The target is an aldehyde dehydrogenase from Cyanobacteriota.

Target sequence: MQIHKTQKKNKKYKKIIQLKNIEIYLKNNPPQSDLEFVESCFNKPFSKQKKIALTIRCSIAKLGQVDSKFIRANSSFENLAWLPYWKNCGDIRFYTEDFVEVIESELQIQFTEKQLRNASVRDPDLHPEMKINEFIREFYSWYNLNYF

Starting minibinder sequence: MDMTFDEFYEAAANDPEISESDKRAIYLLYGSVNRLKELTKMAKTKFENGEEITEDDISRVENLAEYVKIKWEELLKEL

All structures and binding effects here are predicted by computation, not measured.

## Candidate 1

In the starting binder, our first incumbent, E20 touches target T112 and hydrogen-bonds to E113's backbone. Binder R24 forms a salt bridge with target E104, touches Q110 and hydrogen-bonds to F111's backbone. What do E20->Q and R24->K do?

Computed binding goes down, and no reliable pose emerges. Lysine keeps the charge but may not reproduce arginine's hydrogen bonds, though either change could be responsible.

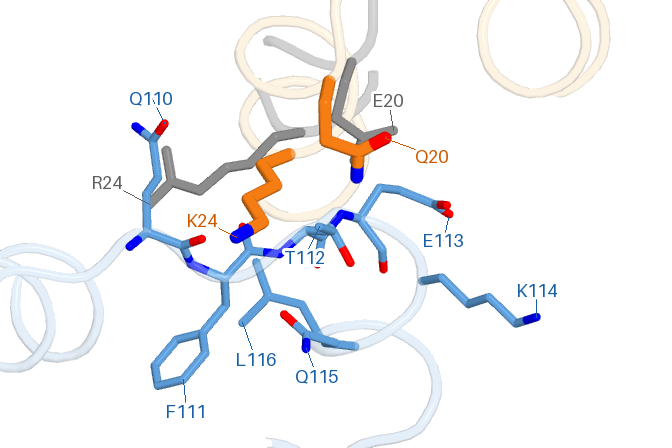
E20->Q and R24->K overlaid on the earlier pose near target Q110, F111, T112 and E113, with old side chains gray, new ones orange and target residues blue. These views use one predicted model apiece and draw its polar contacts as dashes; the text counts only contacts that most of the models share.

## Candidate 2

Binder R35 touches target T96 and D125 and pairs with E97 and D123, while binder N63's backbone hydrogen-bonds to target Y95. How do R35->H and N63->D fare?

They are expected to reduce affinity sharply, leaving the pose uncertain. Losing positive charge and adding negative charge may together suit this acidic surface poorly.

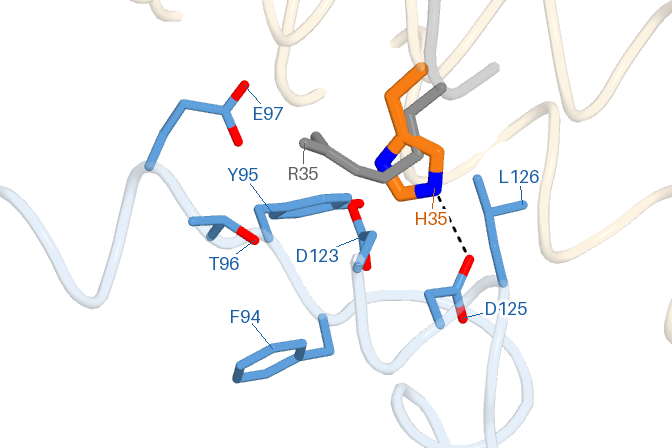
R35->H near target E97, D123 and D125.

## Candidate 3

Binder L28 rests against target E97 and L116; binder Y67 touches target Y95 and hydrogen-bonds to D98. What follows from L28->F and Y67->R?

Computed binding rises greatly, making this the incumbent. The pose shifts, and F28 reaches target T96 and V100 as well, while R67 has no consistent partner yet. The larger ring plausibly fills a hydrophobic patch better, although neither change is tested alone.

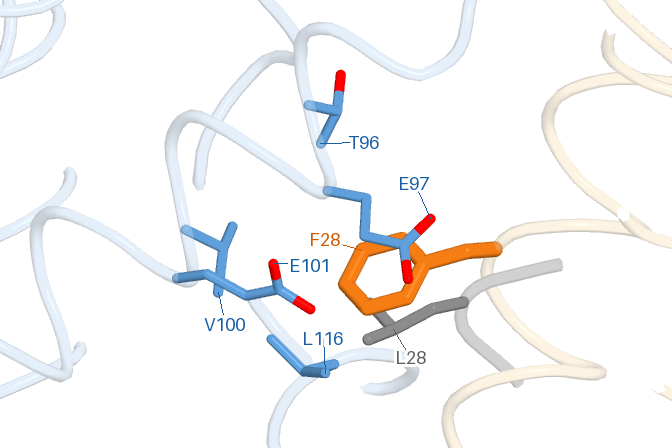
L28->F near target T96, E97, V100 and L116.

## Candidate 4

Binder Y9 hydrogen-bonds to target E113 and R117, and binder R24 holds target E104, Q110, F111 and now L116. What happens with Y9->S and R24->Y?

Predicted affinity falls steeply, with no dependable pose. Serine probably lacks the reach, and tyrosine cannot form the salt bridge.

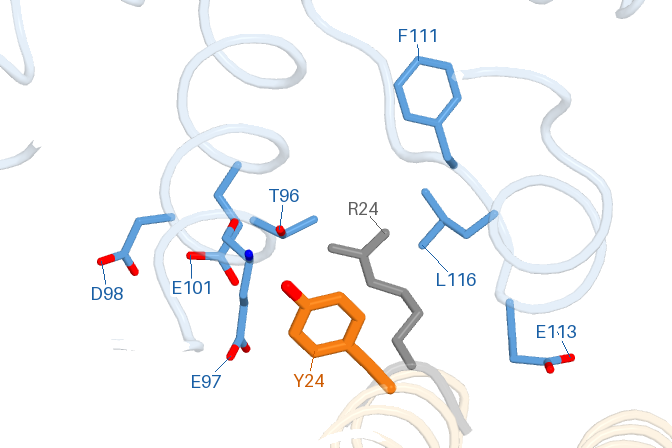
R24->Y overlaid on the earlier pose near target F111 and L116.

## Candidate 5

Binder R24 pairs with target E104, while binder R35 now touches target L126 and hydrogen-bonds to D125's backbone. What about R24->F with R35->D?

Computed binding drops heavily, and the binder's placement is unresolved. Two positive charges disappear and a negative one arrives, probably a poor match for the target's carboxylates.

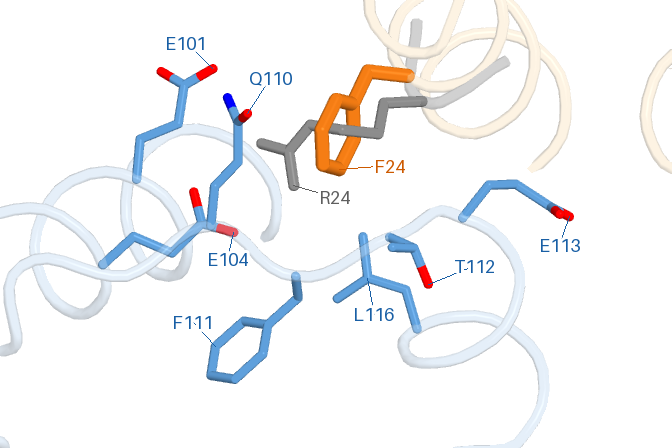
R24->F overlaid on the earlier pose near target E104 and F111.

## Candidate 6

On the binder's first helix, E10 forms a salt bridge with target R117, and A13 grazes target E113 and R117. What do E10->K and A13->R bring?

The pair is expected to enhance affinity and becomes the incumbent. K10 has no lasting contact, and R13 lies against target R117 despite their like charges. Added packing or a more positive binder may help, but the contacts offer no clear explanation.

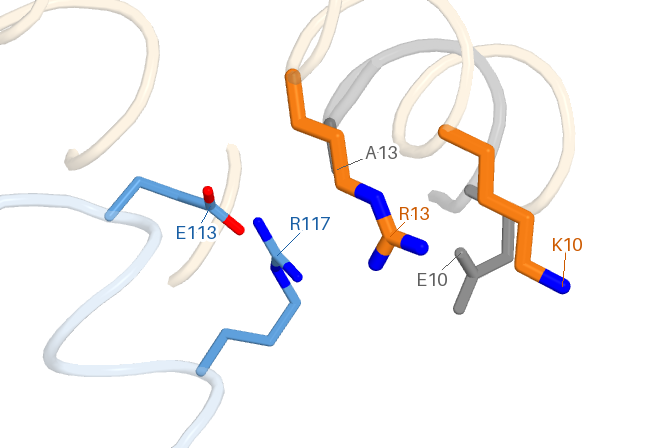
E10->K and A13->R near target E113 and R117.

## Candidate 7

Binder Y9 hydrogen-bonds to target E113, and binder F28 covers target E97, V100 and L116. How does the incumbent respond to Y9->Q and F28->N?

Computed binding goes down. Q9 keeps the hydrogen bond, but N28 touches only target E97 and the pose shifts. New salt bridges form elsewhere, yet apparently do not repay the lost hydrophobic packing.

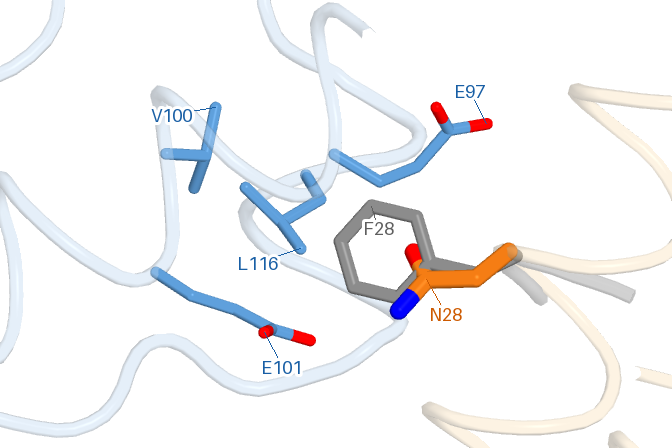
F28->N near target E97, V100 and L116.

## Candidate 8

Binder R24 pairs with target E104, and binder R35 now pairs with target D123 and D125. What results from R24->M and R35->H?

A large loss of affinity is predicted, without a trustworthy pose. Methionine offers length but no charge, and histidine is mostly neutral, so those salt bridges probably vanish.

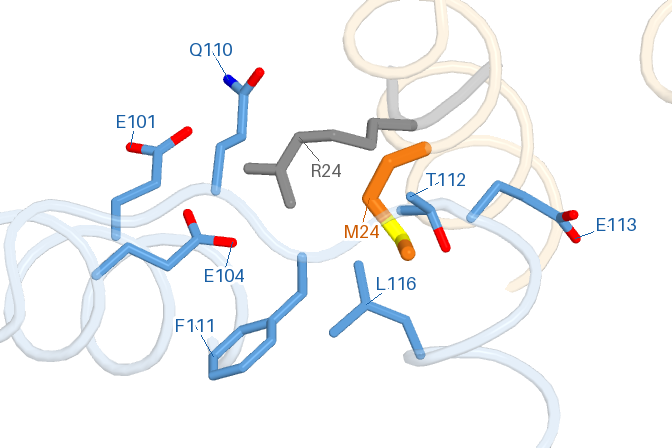
R24->M overlaid on the earlier pose near target E104 and F111.

## Candidate 9

Binder R13 lies against target R117, and binder K23 against target E113. Where do R13->F and K23->N lead?

Computed binding goes far down. F13 touches both target residues, while N23 only brushes E113. Removing two positive charges near this glutamate may outweigh the ring's packing.

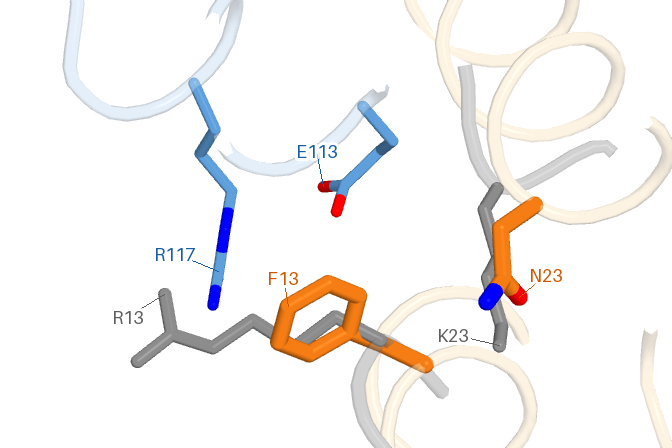
R13->F and K23->N near target E113 and R117.

## Candidate 10

Binder D56 has no regular partner, whereas binder R67 now touches target Y95 and pairs with E97 and D98. What is the effect of D56->S and R67->K?

They are expected to reduce affinity. S56 makes no steady contact, and K67 keeps only the salt bridge to target D98. Arginine's broad tip seems better able to serve several neighbours.

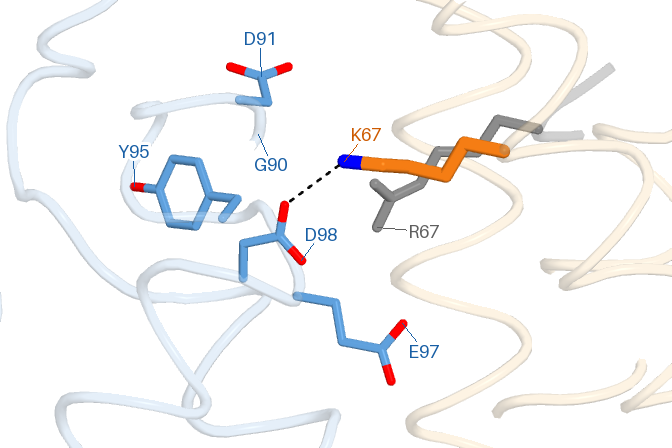
R67->K near target Y95, E97 and D98.

## Candidate 11

Binder R13 touches target R117, and binder N63 skims target R93 and Y95. How do R13->Y and N63->D compare?

Predicted affinity declines. Both new residues keep similar contacts, while binder R35 trades packing on target D125 for a hydrogen bond to I92's backbone. The cause is unclear, though the binder's more negative charge may matter.

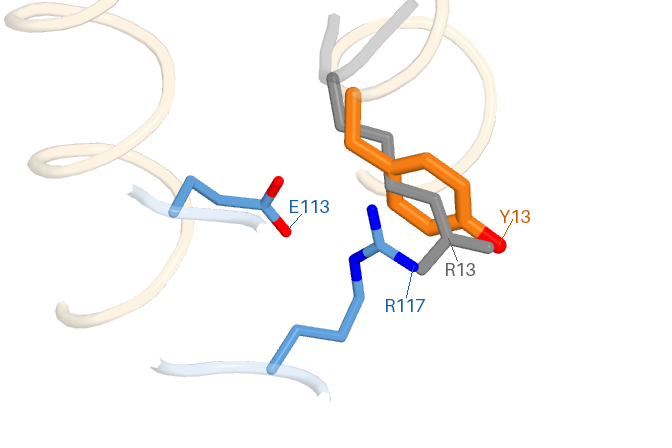
R13->Y near target E113 and R117.

## Candidate 12

Binder R24 sits among target E104, Q110, F111 and L116, while binder D56 lacks a stable contact. What comes of R24->E and D56->T?

Computed binding plunges, and no convincing pose is found. Charge reversal probably turns attraction to target E104 into repulsion.

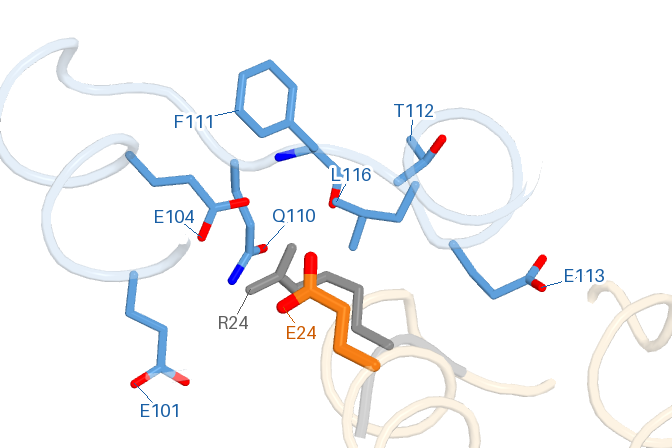
R24->E overlaid on the earlier pose near target E104 and Q110.

## Candidate 13

Binder R13 meets target R117, and binder F28 meets target E97, V100 and L116. What if R13->A accompanies F28->N?

This is expected to reduce affinity greatly. A13 scarcely reaches target E113; N28 touches target E97 and hydrogen-bonds to E101 but leaves V100 and L116. Both smaller side chains give up packing, which the new bond seemingly cannot replace.

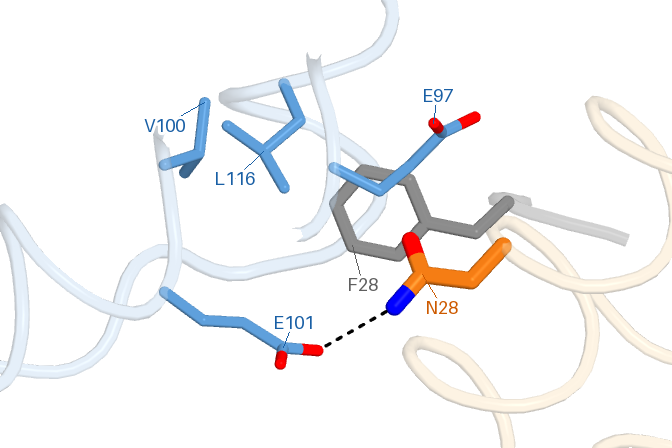
F28->N near target V100, E101 and L116.

## Candidate 14

Binder E20 engages target T112 and E113's backbone. Binder Y27 lies across target E113, L116 and R117, hydrogen-bonding to L116's backbone. What do E20->D and Y27->W do?

Computed binding decreases. D20 loses its contacts, presumably being too short, and W27 keeps the packing but lacks tyrosine's hydroxyl and loses the hydrogen bond.

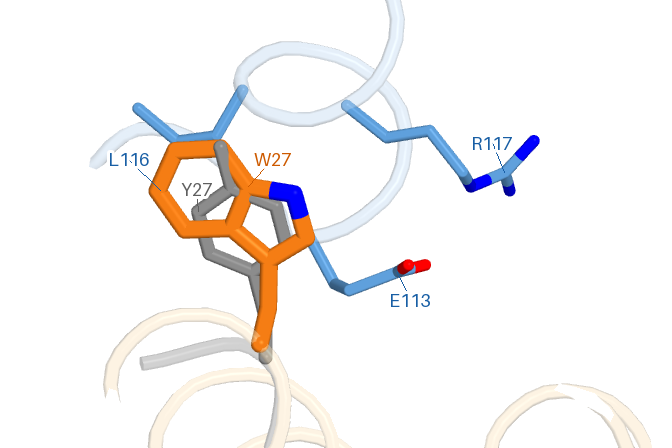
Y27->W near target E113, L116 and R117.

## Candidate 15

Binder R35 pairs with target D123 and D125, while binder E38 has no persistent contact. How do R35->H and E38->M fare?

They are expected to enhance affinity greatly, and this candidate becomes the incumbent. H35 nestles against target Y95 and D125, hydrogen-bonding to D125's backbone, and M38 touches target L126. Binder R60 also gains a salt bridge with target E78.

Swapping an acid for a hydrophobic side chain plausibly suits this loop and offsets the lost positive charge. R35->H also appears in candidates 2 and 8, so its value may depend on the accompanying change.

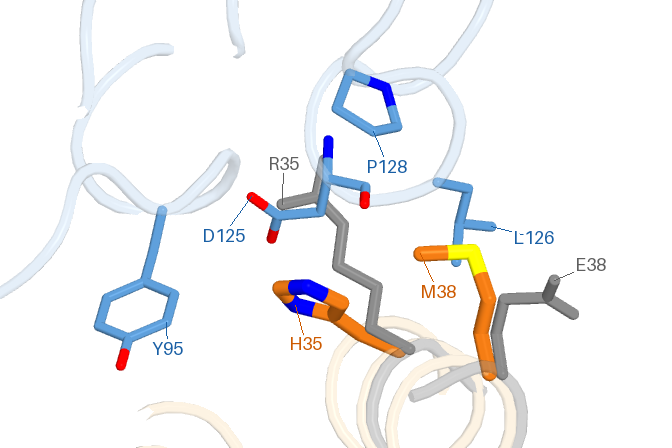
R35->H and E38->M near target Y95, D125 and L126, with the old binder overlaid on the new pose.

## Candidate 16

Binder Y27 hydrogen-bonds to target L116's backbone, and binder R60 pairs with target E78 while touching R93. What follows from Y27->W and R60->Q?

Computed binding goes down. W27 again packs without the hydrogen bond, Q60 loses its partners, and binder H35 loses its bond to target D125. These missing polar links probably share the blame.

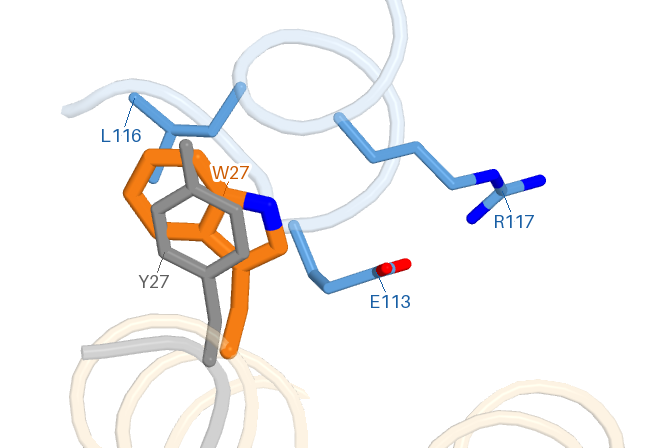
Y27->W near target E113, L116 and R117.

## Candidate 17

Binder M38 touches target L126, and binder R67 engages target Y95, E97 and D98. What happens with M38->F and R67->V?

Predicted affinity drops sharply. The pose shifts: F38 has no steady partner, V67 touches only target F94, and binder H35 leaves target Y95 and D125 for I92. Valine cannot form the salt bridges, and a rigid ring may fit less readily than methionine.

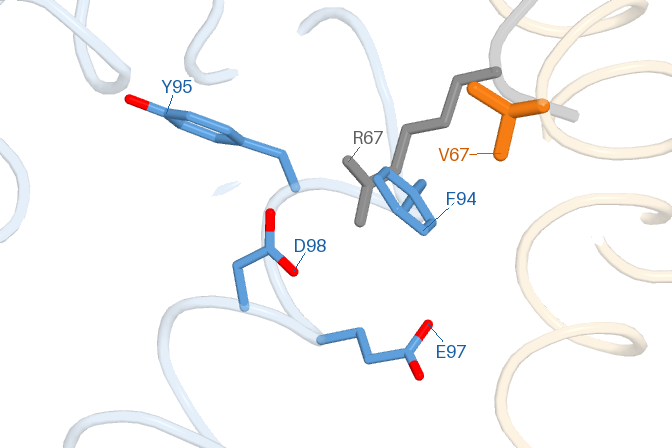
R67->V near target F94, Y95, E97 and D98.

## Candidate 18

Binder R13 rests on target R117, and binder F28 on target E97, V100 and L116. What do R13->Y and F28->L bring?

Computed binding falls a long way, and the pose becomes uncertain. R13->Y accompanies a milder loss in candidate 11, suggesting that the smaller leucine contributes here.

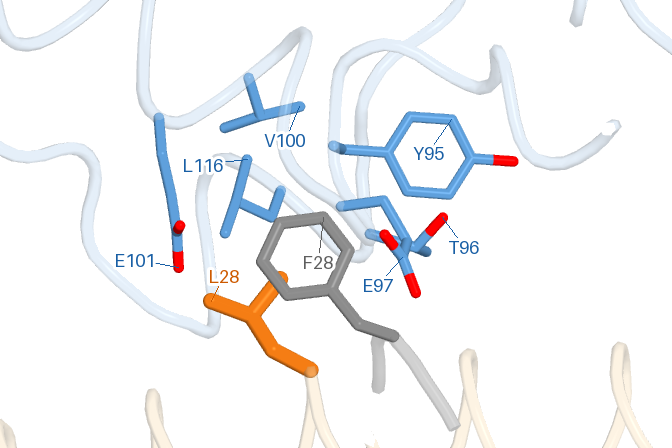
F28->L near target E97, V100 and L116.

## What the predictions favor

Candidate 15 is the best design overall, carrying E10->K, A13->R, L28->F, R35->H, E38->M and Y67->R. Its interface is confidently modelled, and its predicted affinity is far above the start's.

Final sequence: MDMTFDEFYKAARNDPEISESDKRAIYFLYGSVNHLKMLTKMAKTKFENGEEITEDDISRVENLAERVKIKWEELLKEL

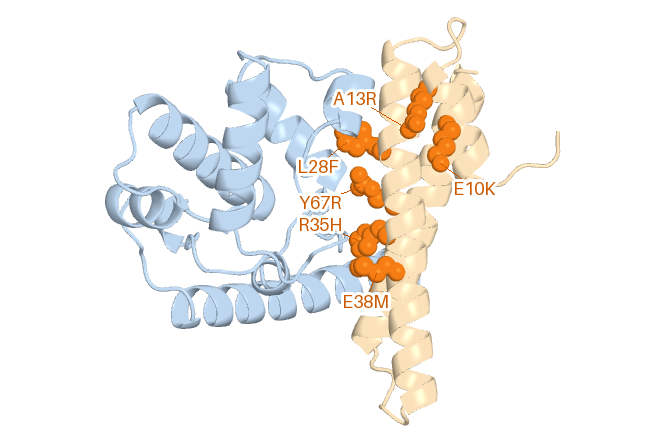
The final complex, with the target pale blue, the binder pale orange and side chains that differ from the start as orange spheres.

Because changes come in pairs, each position's preference is an inference. On the binder's second helix, the predictions favor arginine at 24 for target E104 and F111's backbone, tyrosine at 27 for target L116's backbone, and phenylalanine at 28 over target V100 and L116. Glutamate at 20 reaches target T112 and E113, while histidine at 35 with methionine at 38 suits target Y95, D125 and L126.

On the flanking helices, they favor long, positive side chains: binder R67 for target E97 and D98, binder R60 for target E78 and, less explicably, binder R13 beside target R117.

They argue against replacing binder R24, even with lysine, shrinking F28, trading Y27 for tryptophan, or making the binder more negative where it faces this largely acidic surface.